The target is a bacterial ATP-binding cassette domain-containing protein. The site centres on a surface loop, flanked by a short strand, neighbouring helices and several arginines.

Target sequence: MSPDCIHQSLHASVPLLDIHEASVMRGDALILDRLSLSLAIGQHTAILGPNGSGKSTLIRLIARQLYPLARRDGAPVIRVFGRDRWNVSELRSLIGIVSPAVQLDYTSDSPLEVFDAVVSGFFSARGLGLDHEVTPSMRERARDALAQMEASHLIGRDMASLSTGEARRVLIARALVHAPRALLLDEPCAGLDPASRRRFLESLRQLARHGTTLLLVTHHVEEILPEIDHVLLLRDGKVLQEGNKETVLTDSAITAAFAMPVHVRRRGDYYSADVD

The starting design is a 64-residue minibinder: QYYVDFLNPFDDFDSEEDKEDKEEHKKFLRDLKKSDPETYKRLVQQIADFFGISVEELEEYLEQ

All structures and binding outcomes here are predicted by a computational model, not measured. Substitutions are always in the binder, and the residues they touch belong to the target. The starting design serves as the first lead.

The first variant has threonine in place of Asn8 and tryptophan in place of Phe51. Asn8, in the binder's N-terminal loop, hydrogen-bonds to the backbones of Arg64 and Gln65, while Phe51, on helix 2, rests against Arg64, Leu66 and Tyr67. The variant ranks worse. Thr8 keeps the Gln65 bond but loses the one to Arg64. Trp51 makes its own bond to that backbone, apparently without compensating.

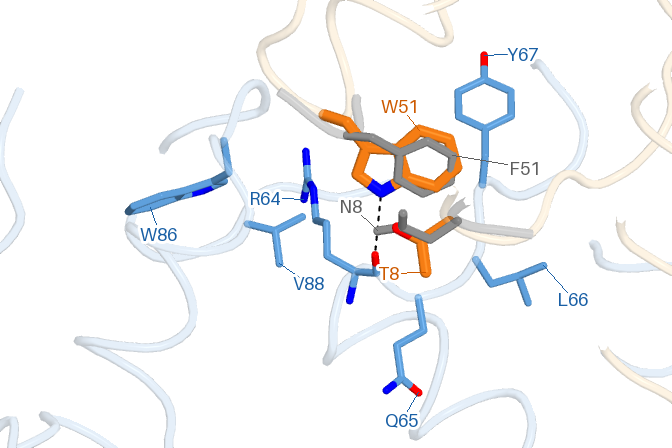
Thr8 and Trp51 beside target Arg64 to Tyr67, with old side chains gray, new ones orange and target residues blue. Only one of the repeated predictions is pictured each time, with dashes for its possible hydrogen bonds; the text follows the consensus of the predictions, so the two can differ.

Next come arginine in place of Phe13, a loop residue lying against Val102 and Asp105, and isoleucine in place of Phe51, over the target's central loop. The calculation strongly disfavors the pair and cannot place the binder reliably. Lost aromatic packing at either position could be responsible.

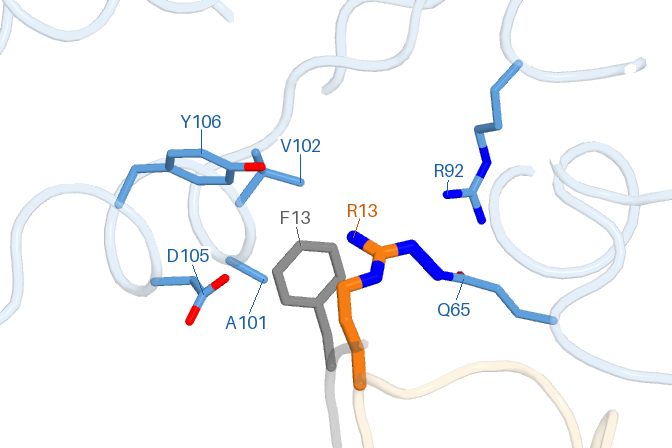
Arginine in place of Phe13, near target Ala101, Val102 and Asp105.

Serine in place of Asn8 shortens the side chain that reaches Arg64. With it comes asparagine in place of Phe50, whose ring projects from helix 2 among Arg64, Tyr67, Pro68 and Ile78. This is a far poorer predicted binder, with no dependable pose. A small polar amide is probably ill suited to the ring's largely nonpolar pocket, though Ser8 may contribute.

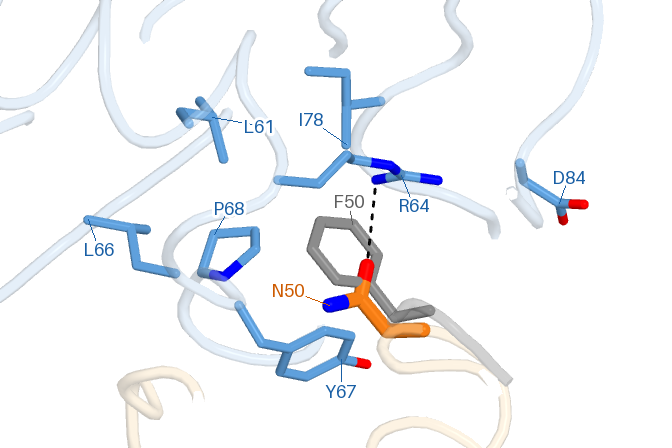
Asparagine in place of Phe50, among target Arg64, Tyr67, Pro68 and Ile78.

Another variant puts aspartate in place of Asn8, beside Arg64 and Gln65, and glycine in place of Ile47, which touches Tyr67. It ranks far worse, and its position on the target is uncertain. Aspartate lacks asparagine's side-chain hydrogen-bond donor, and glycine removes packing and tends to loosen helices, so either might be at fault.

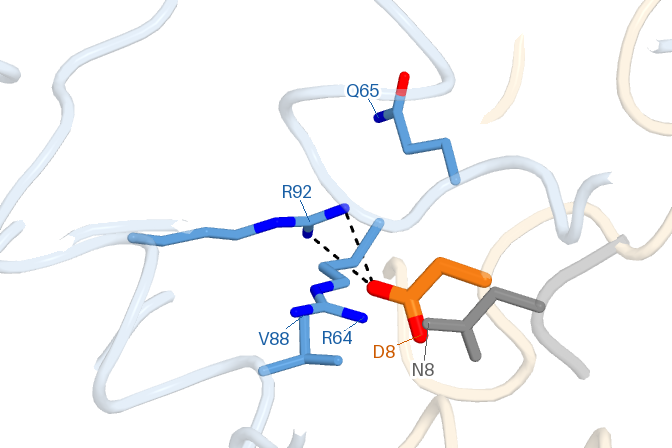
Aspartate in place of Asn8, near target Arg64 and Gln65.

Methionine in place of Asn8 and tryptophan in place of Phe50 enlarge both the Arg64 bonding partner and the ring beside Pro68 and Ile78. Together they are predicted to weaken binding. Met8 reaches Val88, and Trp50 reaches Leu61 and bonds to the Leu66 backbone. However, position 8 loses its bond to Arg64, and binder Asp5 its bond to target Met25, which may outweigh the extra packing.

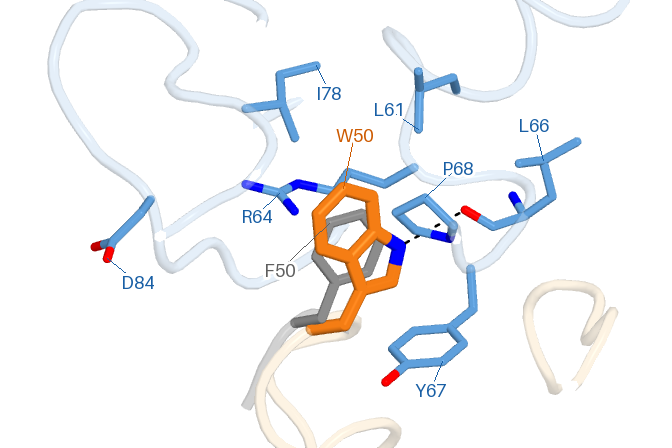
Tryptophan in place of Phe50, with target Leu61, Leu66, Tyr67 and Ile78.

Now take serine in place of Asp5 with aspartate in place of Gln46. Asp5, in the loop, hydrogen-bonds to the Met25 backbone and leans on Pro68 and Leu69; Gln46, on helix 2, hydrogen-bonds to Tyr67. This variant ranks better and becomes the current lead. Ser5 retains the Met25 bond, while Asp46 and binder Leu43 settle against target Tyr67, although binder Gly52 loses a backbone bond to target Trp86. Serine perhaps makes its bond without the cost of partly burying a charge, but the two substitutions cannot be separated.

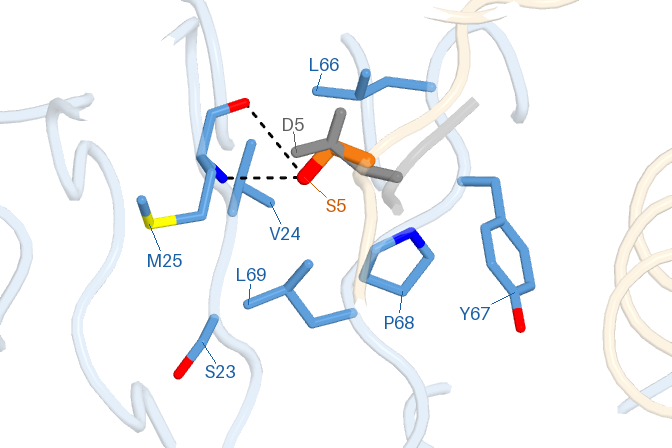
Serine in place of Asp5, near target Met25, Pro68 and Leu69.

On that background, the loop receives isoleucine in place of Val4, which only grazes Tyr67 to Leu69, and phenylalanine in place of Asp11, which touches Gln65 and forms a salt bridge with Arg92. The result is expected to be a stronger binder, and both are carried forward. Ile4 remains peripheral, but Phe11 covers Ala63, Gln65 and Val88, and binder Asp12 takes over the Arg92 bridge. The likely benefit is added nonpolar packing with the charge pairing preserved, though Ile4 may play a part.

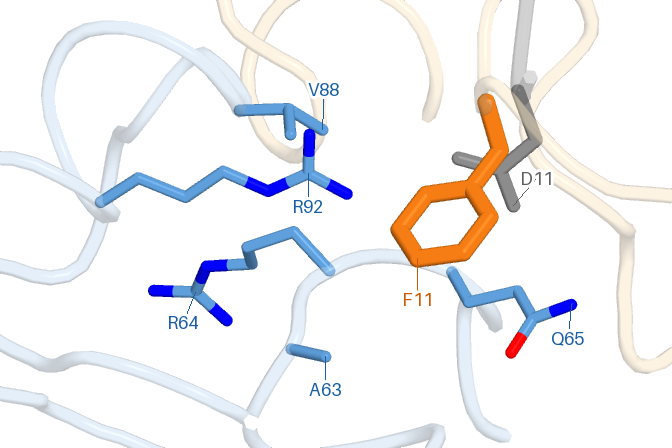
Phenylalanine in place of Asp11, with target Ala63, Gln65, Val88 and Arg92.

Methionine in place of Glu17 changes a helix 1 residue that lies along Arg26 and pairs with its charge. The ranking is about the same, so the current lead stands. Met17 still touches Arg26, suggesting that this salt bridge is dispensable, perhaps because binder Asp21 pairs with the same arginine.

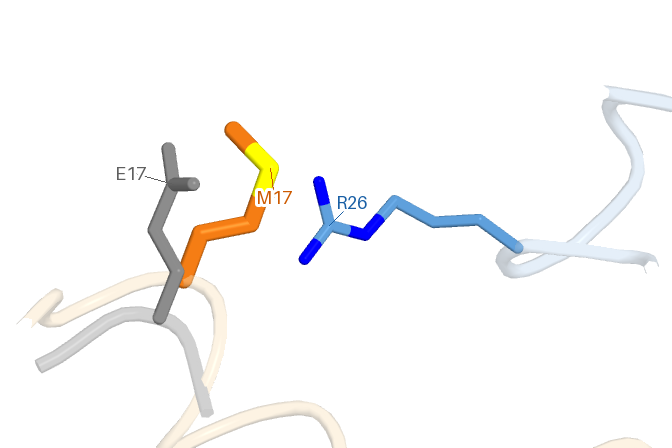
Methionine in place of Glu17, beside target Arg26.

Tyrosine in place of Phe50 adds just a hydroxyl to the ring held among Arg64, Tyr67, Pro68 and Ile78. The calculation favors it, and it joins the current lead. Tyr50 keeps that packing, touches Leu66 and hydrogen-bonds to its backbone, while its own backbone bonds to Arg64 and Trp86. Binder Phe11 also gains contact with target Arg64 and Arg92. Here the credit belongs to a single substitution, probably because it satisfies a polar backbone group while still filling the pocket.

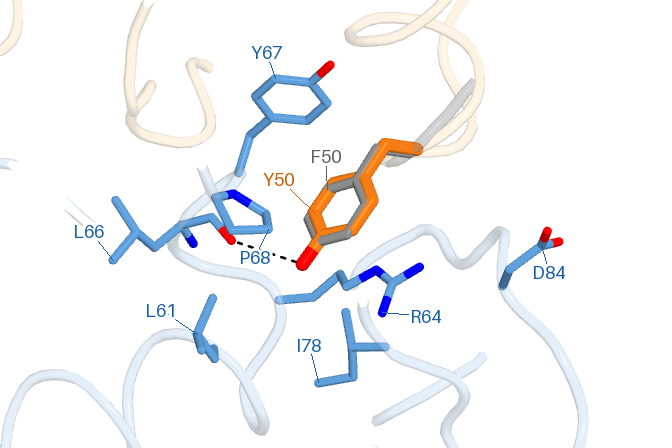
Tyrosine in place of Phe50, among target Arg64, Leu66, Tyr67, Pro68 and Ile78.

Alanine in place of Ser5, the Met25 partner, is combined with aspartate in place of Phe13, which now covers Ala101, Val102 and Asp105. Predicted binding is much weaker. Ala5 loses the hydrogen bond, Asp13 merely brushes Gln65, and binder Asp12 parts from target Arg92. Both substitutions plausibly hurt, and target Asp105 may repel the new carboxylate.

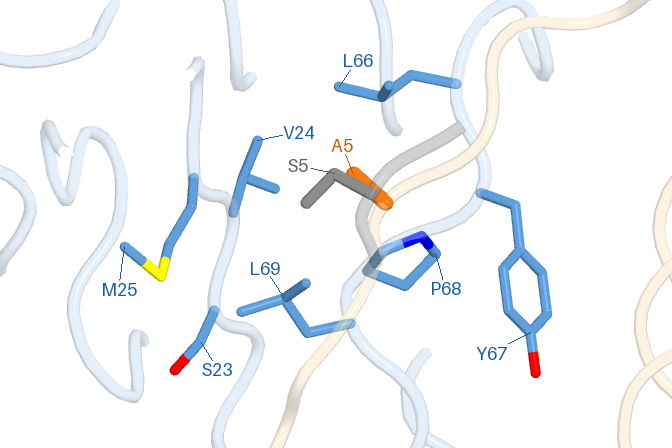
Alanine in place of Ser5, near target Val24, Met25 and Leu66.

Asparagine in place of Asp49 neutralizes a helix 2 residue that forms a salt bridge with Arg85. The variant ranks about level with the current lead and is not kept. Asn49 scarcely reaches Arg85, so this bridge seems to contribute little, as is common for charge pairs exposed to water.

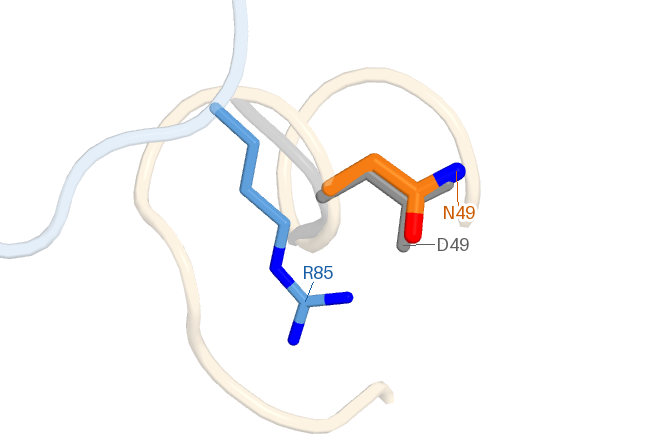
Asparagine in place of Asp49, beside target Arg85.

The next variant has methionine in place of Gln1, which touches Arg72, and tyrosine in place of Phe13, on the patch around Val102. Predicted binding is essentially unchanged, and neither is adopted. Met1 finds no lasting contact, while Tyr13 packs with the same partners as phenylalanine. The ring appears to be what matters there.

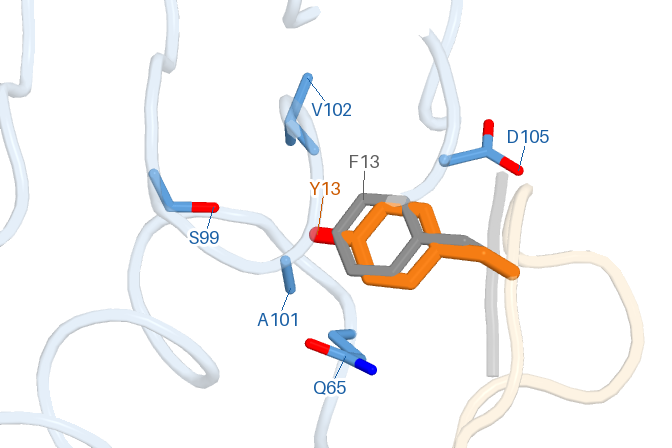
Tyrosine in place of Phe13, with target Ala101, Val102 and Asp105.

Alanine in place of Gln1 and aspartate in place of Tyr2 alter the binder's tip, where Gln1 meets Arg72 and Tyr2 lies over Leu69 and Ala70. The calculation has no clear preference, and the current lead stays. Neither new residue holds on to the target, which implies that the original contacts add little.

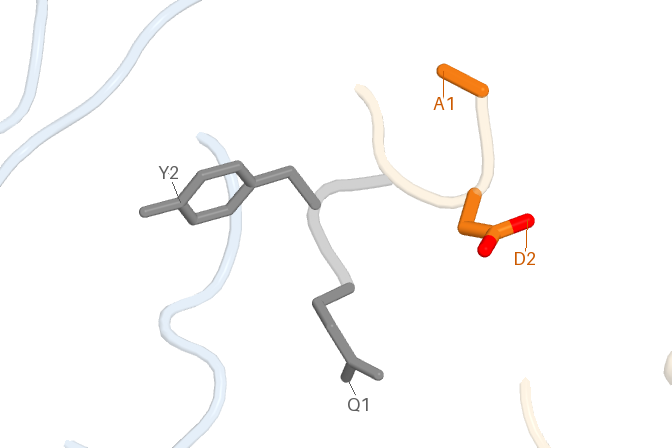
Alanine in place of Gln1 and aspartate in place of Tyr2, with the old binder overlaid on the new pose.

Further along the loop come leucine in place of Ile4, which skims Tyr67 to Leu69, and arginine in place of Ser5, which bonds to Met25. The variant ranks far worse and yields no trustworthy pose. Arginine may be too large for the space serine occupies, but there are no contacts to confirm this.

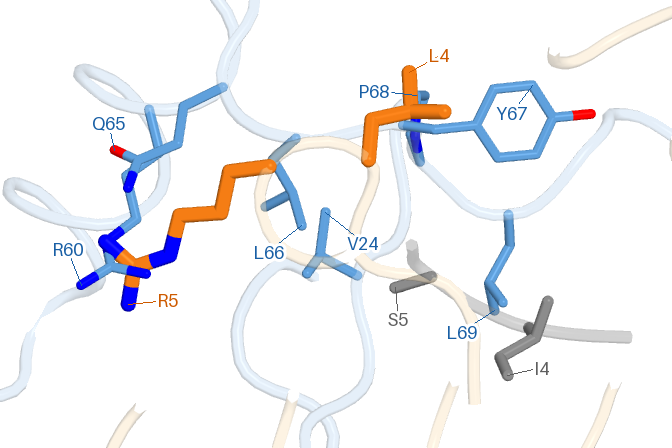
Leucine in place of Ile4 and arginine in place of Ser5, overlaid on the earlier pose near target Val24, Leu66 and Tyr67.

Phenylalanine in place of Ser5, again at Met25, is paired with lysine in place of Asp21, a helix 1 salt-bridge partner of Arg26. This is expected to be a much weaker binder. Phe5 lies against Val24, Arg26 and Leu66 without the Met25 bond, and Lys21 makes no stable contact. The missing hydrogen bond and a positive charge near Arg26 are both plausible causes.

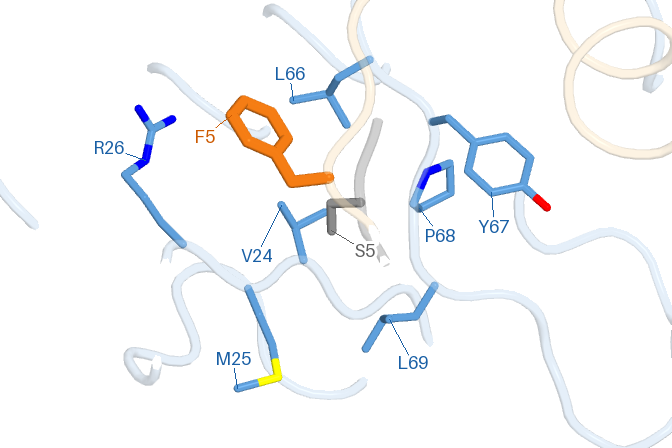
Phenylalanine in place of Ser5, near target Val24, Met25, Arg26 and Leu66.

On helix 1, tryptophan in place of Glu17 accompanies isoleucine in place of Asp18. Glu17 pairs with Arg26, while Asp18 pairs with Arg60 and hydrogen-bonds to Gln65. The combination is heavily disfavored by the calculation. Trp17 rests on Arg60, Ile18 hardly touches it, and binder Tyr50 loses its backbone bond to target Trp86. Since methionine is tolerated at position 17, suspicion falls on losing Asp18, although tryptophan's bulk could also matter.

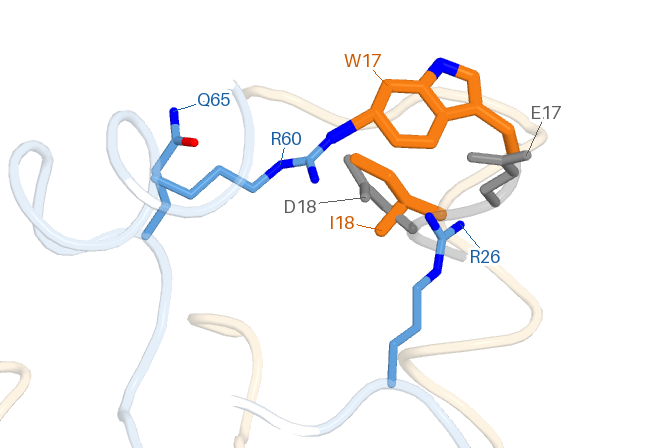
Tryptophan in place of Glu17 and isoleucine in place of Asp18, with target Arg26, Arg60 and Gln65.

Valine in place of Ile4 restores the original residue at the edge of the site, alongside serine in place of Phe6, which meets Tyr67 through both packing and a backbone hydrogen bond. The variant is a far poorer predicted binder. Ser6 keeps the bond but loses the packing, and Val4 only grazes Leu69. The lost ring is the likelier cause, though the pairing leaves that unproven.

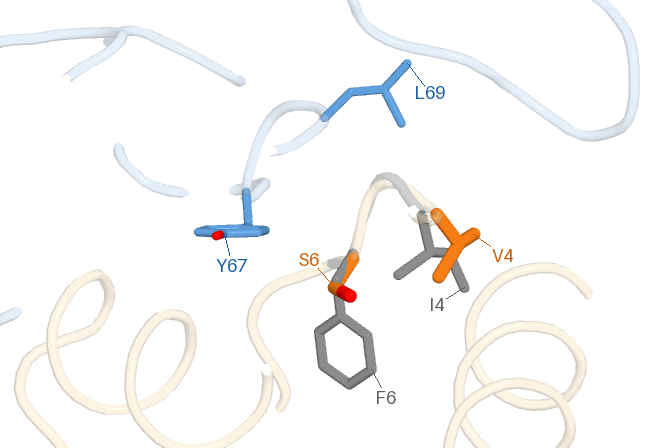
Serine in place of Phe6 and valine in place of Ile4, near target Tyr67 and Leu69.

The best design overall carries Ile4, Ser5, Phe11, Asp46 and Tyr50. It ranks far better than the start, and its interface is predicted with confidence.

Its sequence: QYYISFLNPFFDFDSEEDKEDKEEHKKFLRDLKKSDPETYKRLVQDIADYFGISVEELEEYLEQ

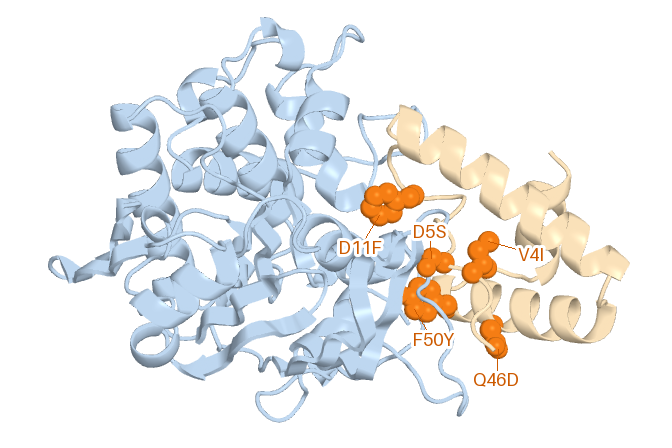
The final complex, with the target pale blue, the binder pale orange and side chains that differ from the start as orange spheres.

The predictions favor a binder that hydrogen-bonds to the backbone of the target's Arg64 to Tyr67 loop and surrounds it with aromatic rings. On the binder, that means tyrosine at position 50, phenylalanine at 6, 11 and 51, and either ring at 13, with Leu43 and Ile47 against target Tyr67. They also favor a small hydrogen-bonding residue such as serine at position 5, asparagine at 8, and acids at 12, 18 and 21 facing target Arg92, Arg60 and Arg26, respectively. Apart from Tyr50, these preferences are inferred from paired substitutions or from contacts alone.

Binder positions 1 and 2 appear tolerant, as does neutralizing either 17 or 49. The changes to avoid, by these calculations, are bulk or loss of hydrogen bonding at 5, replacing Asn8, trading the core rings for small or charged side chains, and removing or reversing the charges at 18 and 21.